Side-chain swaps in a minibinder against a Bifidobacterium breve amidohydrolase family protein

The binder covers a helical surface on an amidohydrolase family protein from Bifidobacterium breve, where nonpolar side chains lie among acidic and basic ones. All structures and binding outcomes here are computational estimates, and none has been measured.

Target sequence: MHTPASPRGRCLQDDFIRGLQLMADKNMPFDACVRVDELGDLAQVCEQVPEATVIVDHMGNISNLQNLESSSDALHRLGELPNVYVKVSGYPTDDPRFVSALLDLAQAAFSNKRLLYASNWPVVGLYADFDSHLSILLNRFAGDDDFFFNNARNAYHIVERKIS

Starting binder, 72 residues: GVQIIVNRRLGLVFVAADEAIYVVPRENVDLDVDERPDEVVLPEPRTLTLRYQGEEHRVEVPAGTTVQLVNR

Backbone model:
């Protein structure tokens, strides 16, 4: 299923931006699931609506070397914004070299307080990938309660923290 | 094989080798190529030396390897 279900440029449209502002007014975080080539647009929107808490799903759908190169700037722009989080999920696990490079990029771009573990439950077709993702992340983030638990709690409970 | 992308605007080099994918600043890799075109084919094999995460790595690059050069 095409998770970004809209024409290109969707997140730059006025009705999308107004919806995001409404969610921010209600202290509701927004899960952004965009195409990899839309990460730059998302960064621009997040820069324009700094009061919104935005969670980037599936690492922005970065899935190969070309995507890693083409999206590196946008991911760093997103990582510089204090209310932008990323779910470390959705990436292919069949190439450990790619996985390592992707995780290095995410850790370079985002504060260790804004990387989130996500299991992608309850989507039925992802259970086999669940074990692979968990194994990789337990090795990379061994003992990191912020990554596995606290960062998600913080992202989804932003009201308790008073946004500066 | 080996795949190499030079992002000229960001000053980064992406090297996908058999053992790892490296993303390093341009100054941390000894890649001596003409960077004016969008693509260069290396005529001879070479050993690239690169510094990644504080360590030096050597990557064997076969003849015929294409270096992509982008301004993204």
């Amino acid at each position: 299923m095409h998770t970004p279900a809209s024409p290109r440029g969707r997140c730059l449209q006025d009705d999308f931006i107004r919806g995001l502002q409404l969610m921010a007014d209600k202290n509701m975080p927004f899960d952004a699931c965009v195409r990899v080539d839309e990460l730059g647009d998302l960064a621009q929107v997040c820069e324009q609506v700094p009061e919104a808490t935005v969670i980037v799903d599936h690492m922005g759908n970065i899935s190969n070397l070309q995507n890693l190169e083409s999206s590196s700037d946008a991911l760093h722009r997103l990582g510089e914004l204090p209310n932008v989080y990323v779910k470390v999920s959705g990436y292919p696990t069949d190439d450990p070299r790619f996985v390592s490079a992707l995780l290095d990029l995410a850790q370079a771009a985002f504060s260790n307080k804004r990387l989130l573990y996500a299991s992608n439950w309850p989507v039925v077709g992802l259970y086999a990938d669940f074990d692979s993702h968990l194994s990789i992340l337990l090795n990379r983030f061994a003992g990191d309660d912020d990554f596995f638990f606290n960062n998600a709690r913080n992202a989804y409970h932003i009201v308790e923290r008073k946004i500066s | 094989g080996v795949q190499i992308i030079v992002n000229r605007r960001l000053g980064l080099v992406f090297v996908a080798a058999d053992e790892a994918i490296y993303v390093v600043p341009r100054e941390n890799v000894d890649l001596d190529v003409d960077e004016r075109p969008d693509e260069v084919v290396l005529p001879e094999p070479r050993t690239l030396t690169l510094r990644y995460q504080g360590e030096e790595h050597r990557v064997e690059v076969p003849a015929g390897t294409t270096v992509q050069l982008v301004n993204r």

At the start, binder I5 and F14 rest against target L65 and E69, while binder I21 lies against target R97, F98 and A101. Polar contacts reach target Q66, E69, D73, R97 and D104. Each design applies script-chosen swaps to the reference, meaning the best binder so far, and is compared with it. Swap positions always belong to the binder.

1. The first design swaps I to R at position 5, F to D at 14, A to S at 16 and V to M at 70. Predicted binding is weaker. No reliable pose emerges, but putting charges in place of two nonpolar strand residues that cover target L65 is a plausible cause.

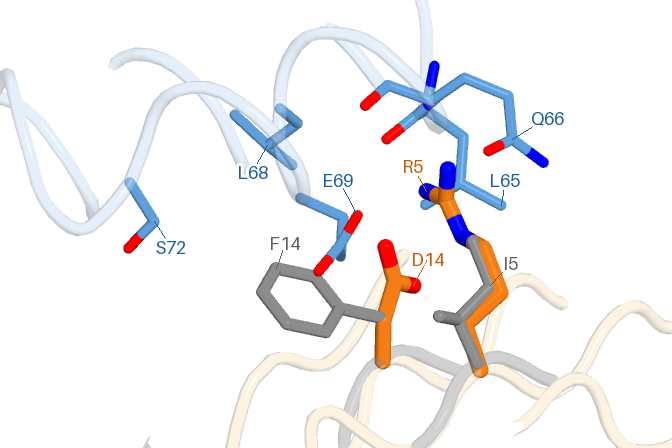
F to D at 14 and I to R at 5, overlaid on the reference pose near target L65 and E69, with old side chains gray, new ones orange and target residues blue. Dashes in these pictures mark polar contacts in a single prediction; the discussion ignores those that don't recur across predictions.

2. With A to E at position 16 alone, predicted binding is essentially unchanged. The alanine on strand 2 only grazes target L65 and R97, whereas glutamate lies against both and forms a salt bridge with R97. It also approaches the like charge of target D95, and binder F14 loses contact with target L65, which may offset the benefit.

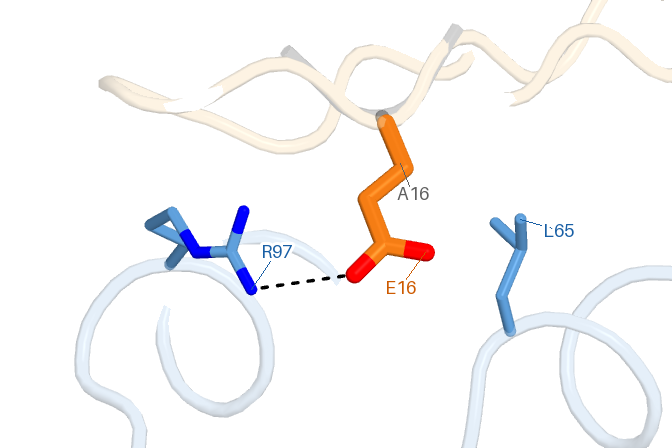
A to E at 16, beside target L65 and R97.

3. A to E at position 16 returns with E to D at 19, E to R at 39 and L to I at 48. This design ranks far better and becomes the reference. Binder E16 again pairs with target R97, now without the close approach to D95. Binder D19 only brushes R97, as its predecessor does, and positions 39 and 48 make no lasting contact. Elsewhere, binder L10, Y52 and V70 gain packing against target S72, D104 and E69, respectively. The gain cannot be assigned to any one swap.

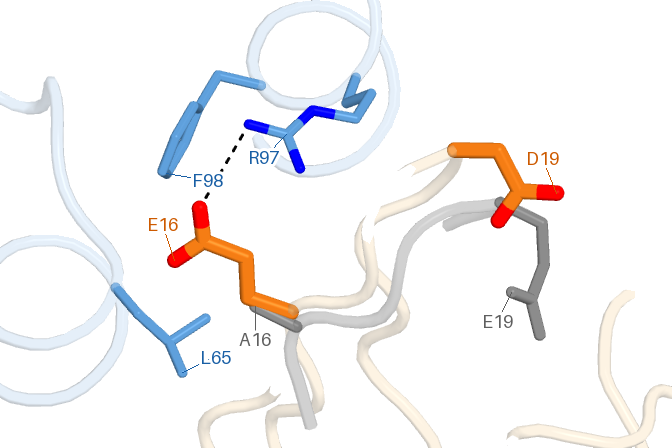
A to E at 16 and E to D at 19, with target L65, R97 and F98.

4. Swapping F to L at position 14 and Q to H at 68 brings a large predicted loss. In the reference, binder F14 spans target L65, L68 and E69, while binder Q68 hardly reaches target Q66. The variant cannot be placed reliably, so the idea that leucine fails to fill the ring's space is an inference.

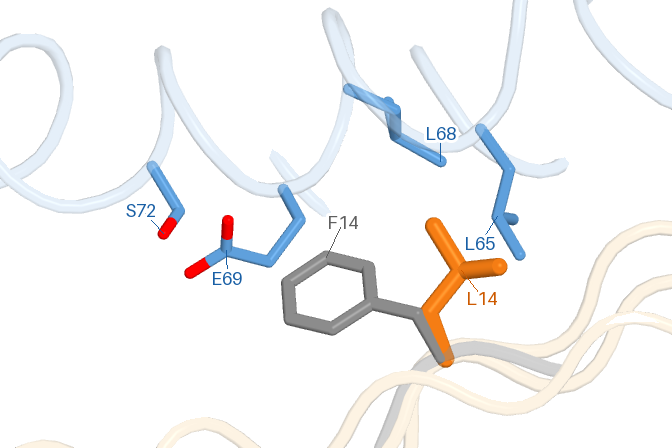
F to L at 14, overlaid on the reference pose beside target L65, L68 and E69.

5. Next come L to F at position 42 and V to T at 70. Predicted binding is improved, and both are carried forward. Threonine is about the size of valine and keeps the strand 7 contact with target E69, while adding a hydrogen bond to it. Binder N7 also gains a hydrogen bond to target D73. Position 42 has no steady contact, making T70 the likelier contributor, though it is not tested alone.

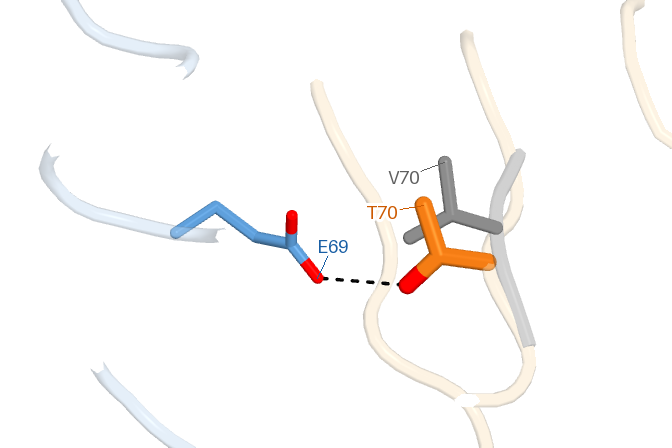
V to T at 70, next to target E69.

6. This design combines I to N at position 5, V to T at 15, E to G at 16 and R to E at 72. The modelled interaction gets much weaker, with no dependable pose. The swaps remove the side chains that form salt bridges with target R97 and E69, along with an isoleucine covering target L65. Any of these could matter.

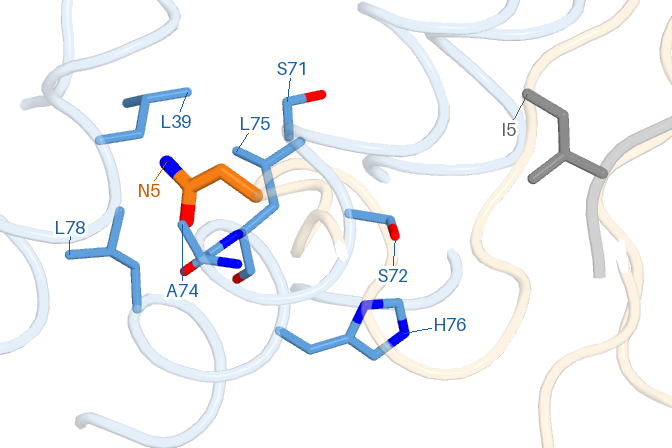
I to N at 5, overlaid on the reference pose, with target S71, S72, L75 and H76.

7. On its own, I to W at position 4 ranks far worse. The strand 1 isoleucine scarcely meets target L65, and tryptophan makes no steady contact. Binder N7 loses hydrogen bonds to target S72 and D73, while others appear elsewhere, to target R97 and S100. The bulky ring may act indirectly by shifting how the binder sits.

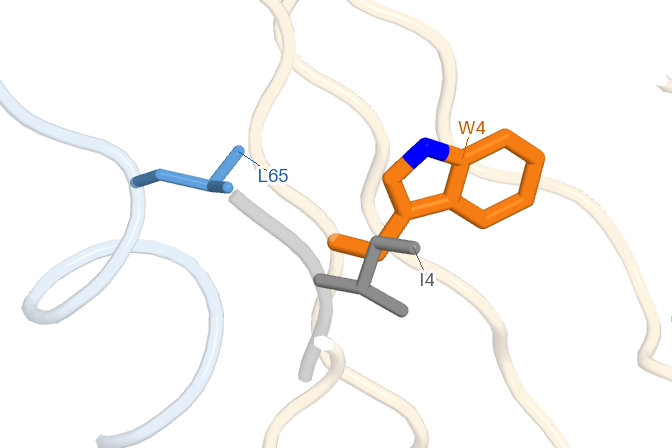
I to W at 4, with target L65.

8. After L to N at position 10 and L to Y at 12, predicted binding is reduced. Binder L10, in a loop, lies against target S72, D73 and H76, but asparagine offers only a hydrogen bond to S72. Position 12 loses its faint touch on H76, and binder N7 its bond to D73. The new polar contact may not repay the lost packing.

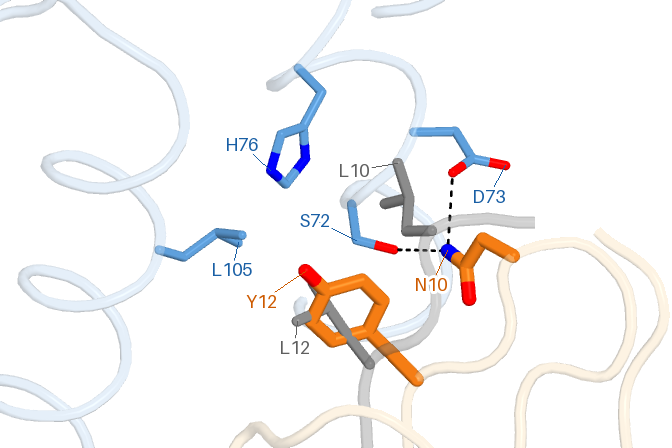
L to N at 10 and L to Y at 12, with target S72, D73 and H76.

9. Pairing L to Q at position 12 with V to A at 23 makes predicted binding much weaker. In the reference, binder V23 on strand 3 rests on target A101, and binder L12 just reaches target H76. Both swaps remove nonpolar surface, which could disturb the interface or the fold, but there is no trustworthy pose to tell which.

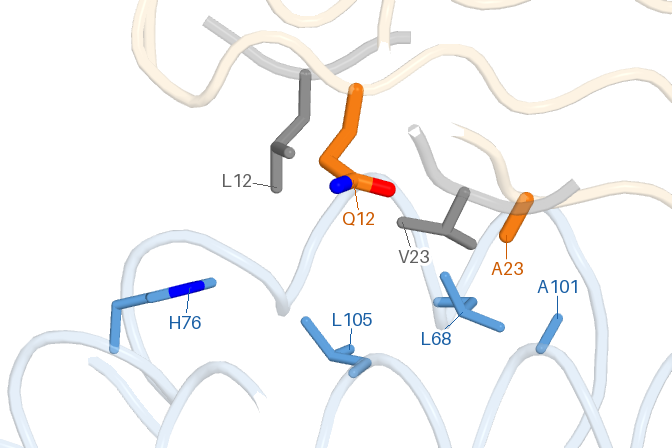
V to A at 23 and L to Q at 12, with target L68, H76, A101 and L105.

10. The swaps are E to D at position 16, A to S at 17, D to E at 19 and Q to M at 53, and the result is a large predicted loss. The salt bridge and backbone hydrogen bond to target R97 both survive, and position 53 gives up only marginal contacts. The shorter binder D16 no longer packs against R97, but the contacts do not explain a loss this big.

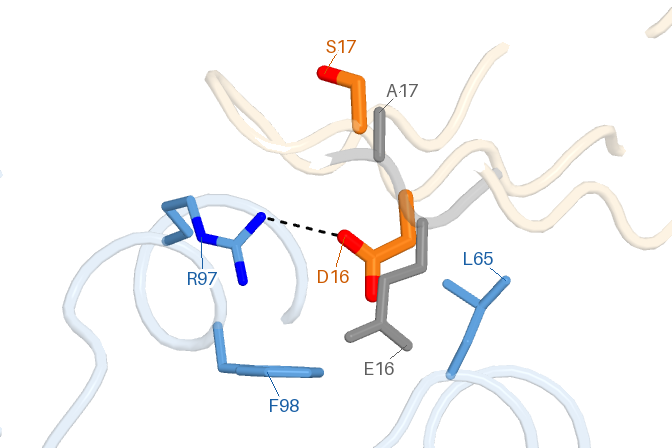
E to D at 16 and A to S at 17, beside target L65, R97 and F98.

11. Q to E at position 3, A to G at 20, I to P at 21 and Y to D at 52 together rank far worse. No convincing pose is found. Glycine and proline may destabilize strand 3, where binder I21 meets target R97, F98 and A101. Aspartate at 52 would also put an acid where tyrosine hydrogen-bonds to the acidic target D104.

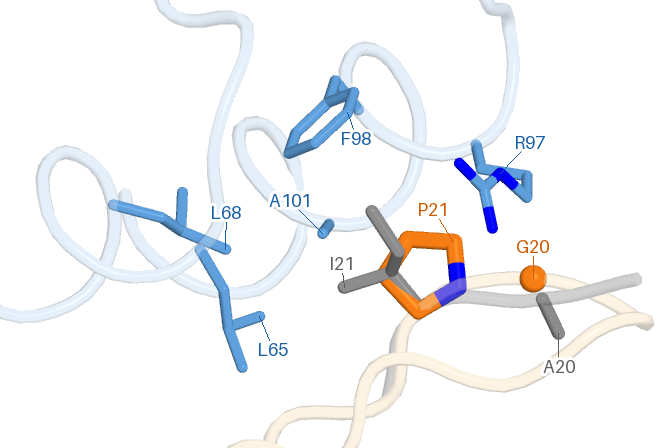
I to P at 21 and A to G at 20, overlaid on the reference pose near target R97, F98 and A101.

12. A single swap, I to K at position 5, sharply reduces predicted binding. Isoleucine covers target L65, Q66 and E69, whereas lysine keeps only E69, forming a salt bridge with it. Binder N7 loses its hold on E69, and binder E16 comes close to that same acid. The new charge pair apparently costs more in packing and neighboring contacts than it returns.

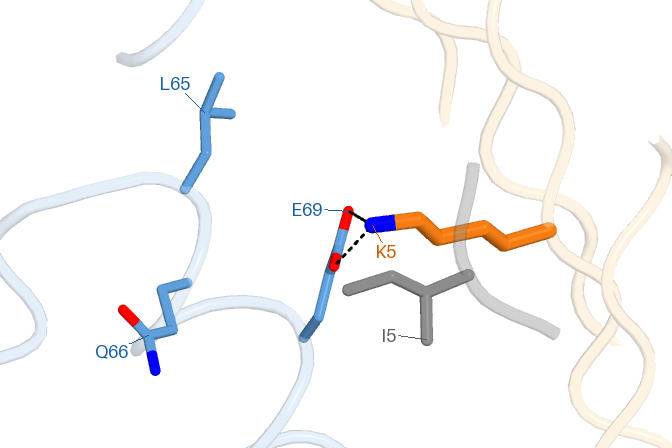
I to K at 5, with target L65, Q66 and E69.

13. With D to N at position 19 and Y to F at 52, the modelled interaction gets far weaker. Position 19 stays marginal to target R97. Phenylalanine on strand 5 lacks tyrosine's hydroxyl, and the hydrogen bond and most of the contact with target D104 disappear. Binder N7 also loses bonds to target S72 and D73. This suggests that D104 favors a hydrogen-bond donor, though the charge removed at 19 may also count.

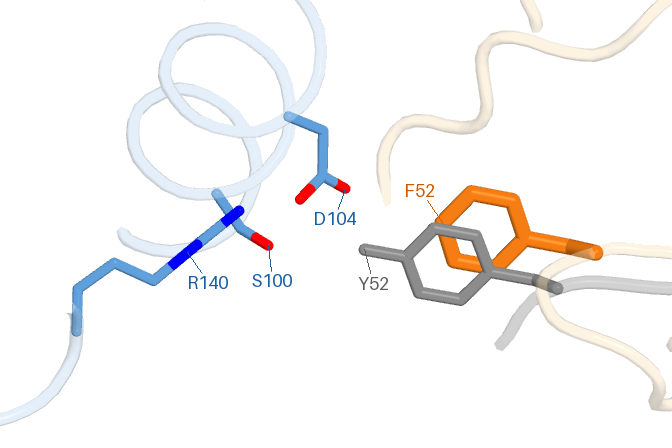
Y to F at 52, near target S100, D104 and R140.

14. Y to R at position 52 is made alone. Predicted binding is stronger, and this design becomes the reference. Arginine keeps the packing against target D104 and replaces the hydrogen bond with a salt bridge. Binder V23 gains packing against target L68 and D104, plus a backbone hydrogen bond to D104. These gains seem to outweigh the nearby positive charge of target R140 and some lost contacts at target S72 and D73.

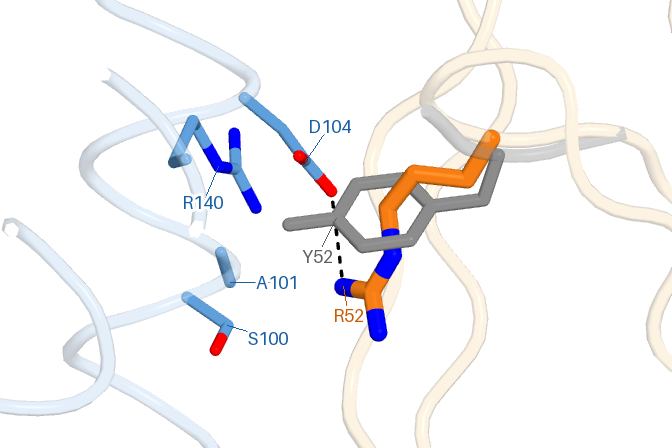
Y to R at 52, with the old binder overlaid on the new pose near target S100, D104 and R140.

15. Changing F to I at position 14 and R to I at 52 gives a steep predicted loss. The pose is uncertain, but isoleucine supplies neither the broad ring that covers target L65 and L68 nor the charge that pairs with target D104. Either absence could be responsible.

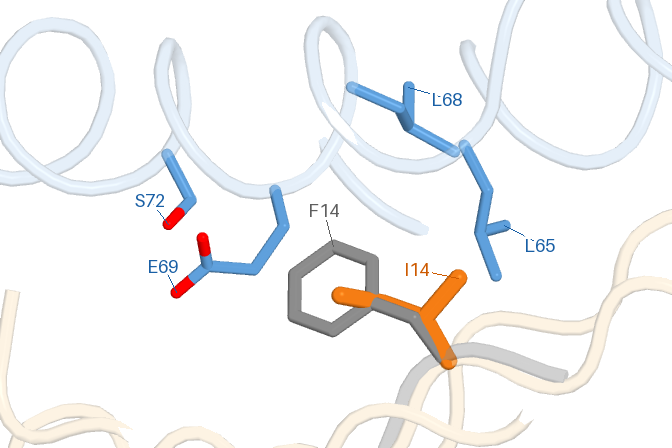
F to I at 14, overlaid on the reference pose by target L65, L68 and E69.

16. This design carries R to K at position 8, V to L at 15, L to I at 50 and Q to G at 53, and it ranks worse. The first three positions have little or no target contact. Glycine gives up the loop glutamine's hydrogen bond to target Q107 and its packing against target R140, a plausible cause. Contacts with target D104 and E69 also thin out.

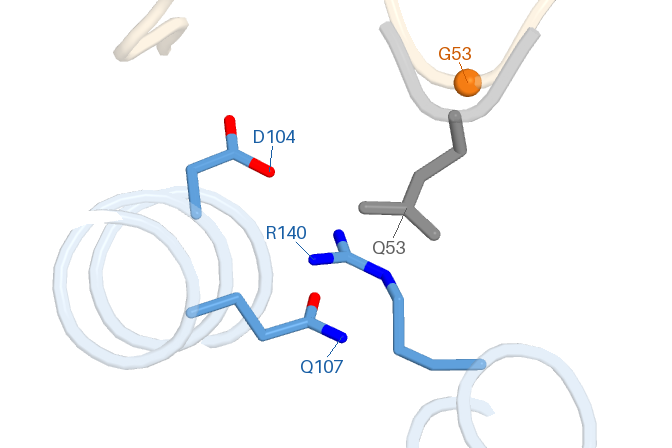
Q to G at 53, with target D104, Q107 and R140.

17. Q to N at position 3 and R to K at 52 leave predicted binding much weaker. Position 3 skims target L65 either way. Lysine retains the salt bridge to target D104 and adds a hydrogen bond to target S100, while binder Q53 loses its bond to target Q107. These modest changes do not account for the size of the drop.

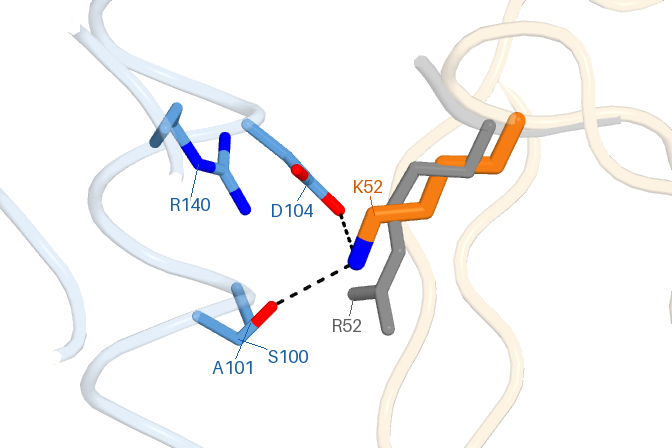
R to K at 52, beside target S100, D104 and R140.

18. When F to Q at position 14 joins R to N at 52, the design ranks far worse and has no reliable pose. Glutamine probably suits target L65 and L68 less well than an aromatic ring, and the short, neutral asparagine cannot form a salt bridge with target D104.

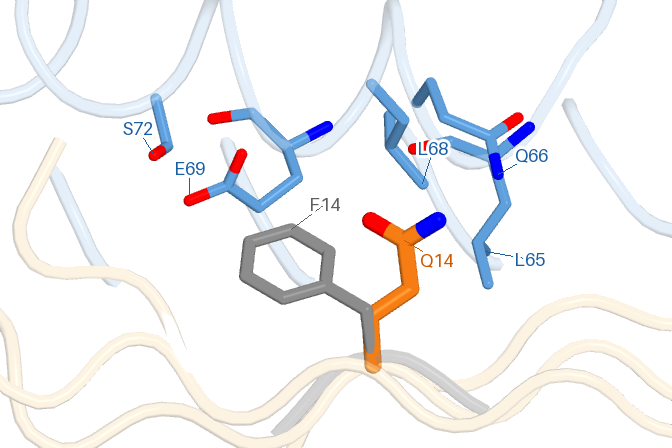
F to Q at 14, overlaid on the reference pose near target L65, L68 and E69.

19. Here the swaps are L to K at position 10, F to W at 14, A to E at 17 and R to Y at 72. Predicted binding is greatly reduced. All four positions touch the target in the reference, including binder L10 against target S72 and H76, and binder R72 in a salt bridge with target E69. Without a dependable pose or single swaps, their effects cannot be separated.

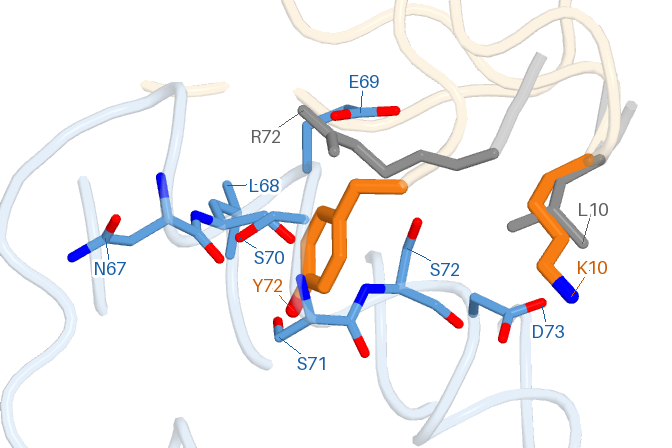
R to Y at 72 and L to K at 10, overlaid on the reference pose with target E69, S70, S72 and D73.

The best binder overall is design 14, which ranks far better than the start and has a confidently predicted interface. It carries A to E at position 16, E to D at 19, E to R at 39, L to F at 42, L to I at 48, Y to R at 52 and V to T at 70.

Final sequence: GVQIIVNRRLGLVFVEADDAIYVVPRENVDLDVDERPDRVVFPEPRTITLRRQGEEHRVEVPAGTTVQLTNR

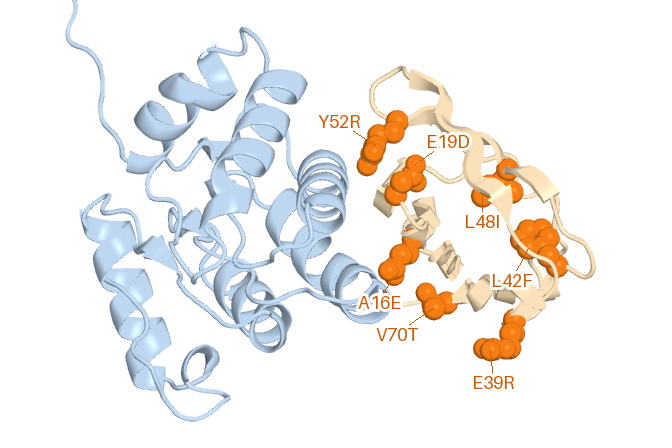
The whole final complex, with the target pale blue, the binder pale orange and side chains that differ from the start as orange spheres.

The predictions favor a nonpolar center, with binder I5 and F14 over target L65, binder I21 and V23 around target A101, and binder L10 reaching out to target H76. Every design that replaces F14 ranks worse, although each also carries other swaps. Around this center they favor polar partners matched to the target: arginine at 52 for D104, arginines at 9 and 72 for D73 and E69, glutamate at 16 for R97, hydrogen-bonding side chains at 7 and 70 for E69, and glutamine at 53 for Q107. Only arginine at 52 is isolated as a predicted gain, and glutamate at 16 is neutral alone.

The predictions argue most directly against lysine at binder position 5 and tryptophan at 4. Less directly, they argue against shrinking the nonpolar contacts or making them polar, putting proline or glycine into strand 3, and leaving position 52 without a long side chain that can donate a hydrogen bond to target D104. On this surface, an added salt bridge appears to help only when the surrounding packing is preserved.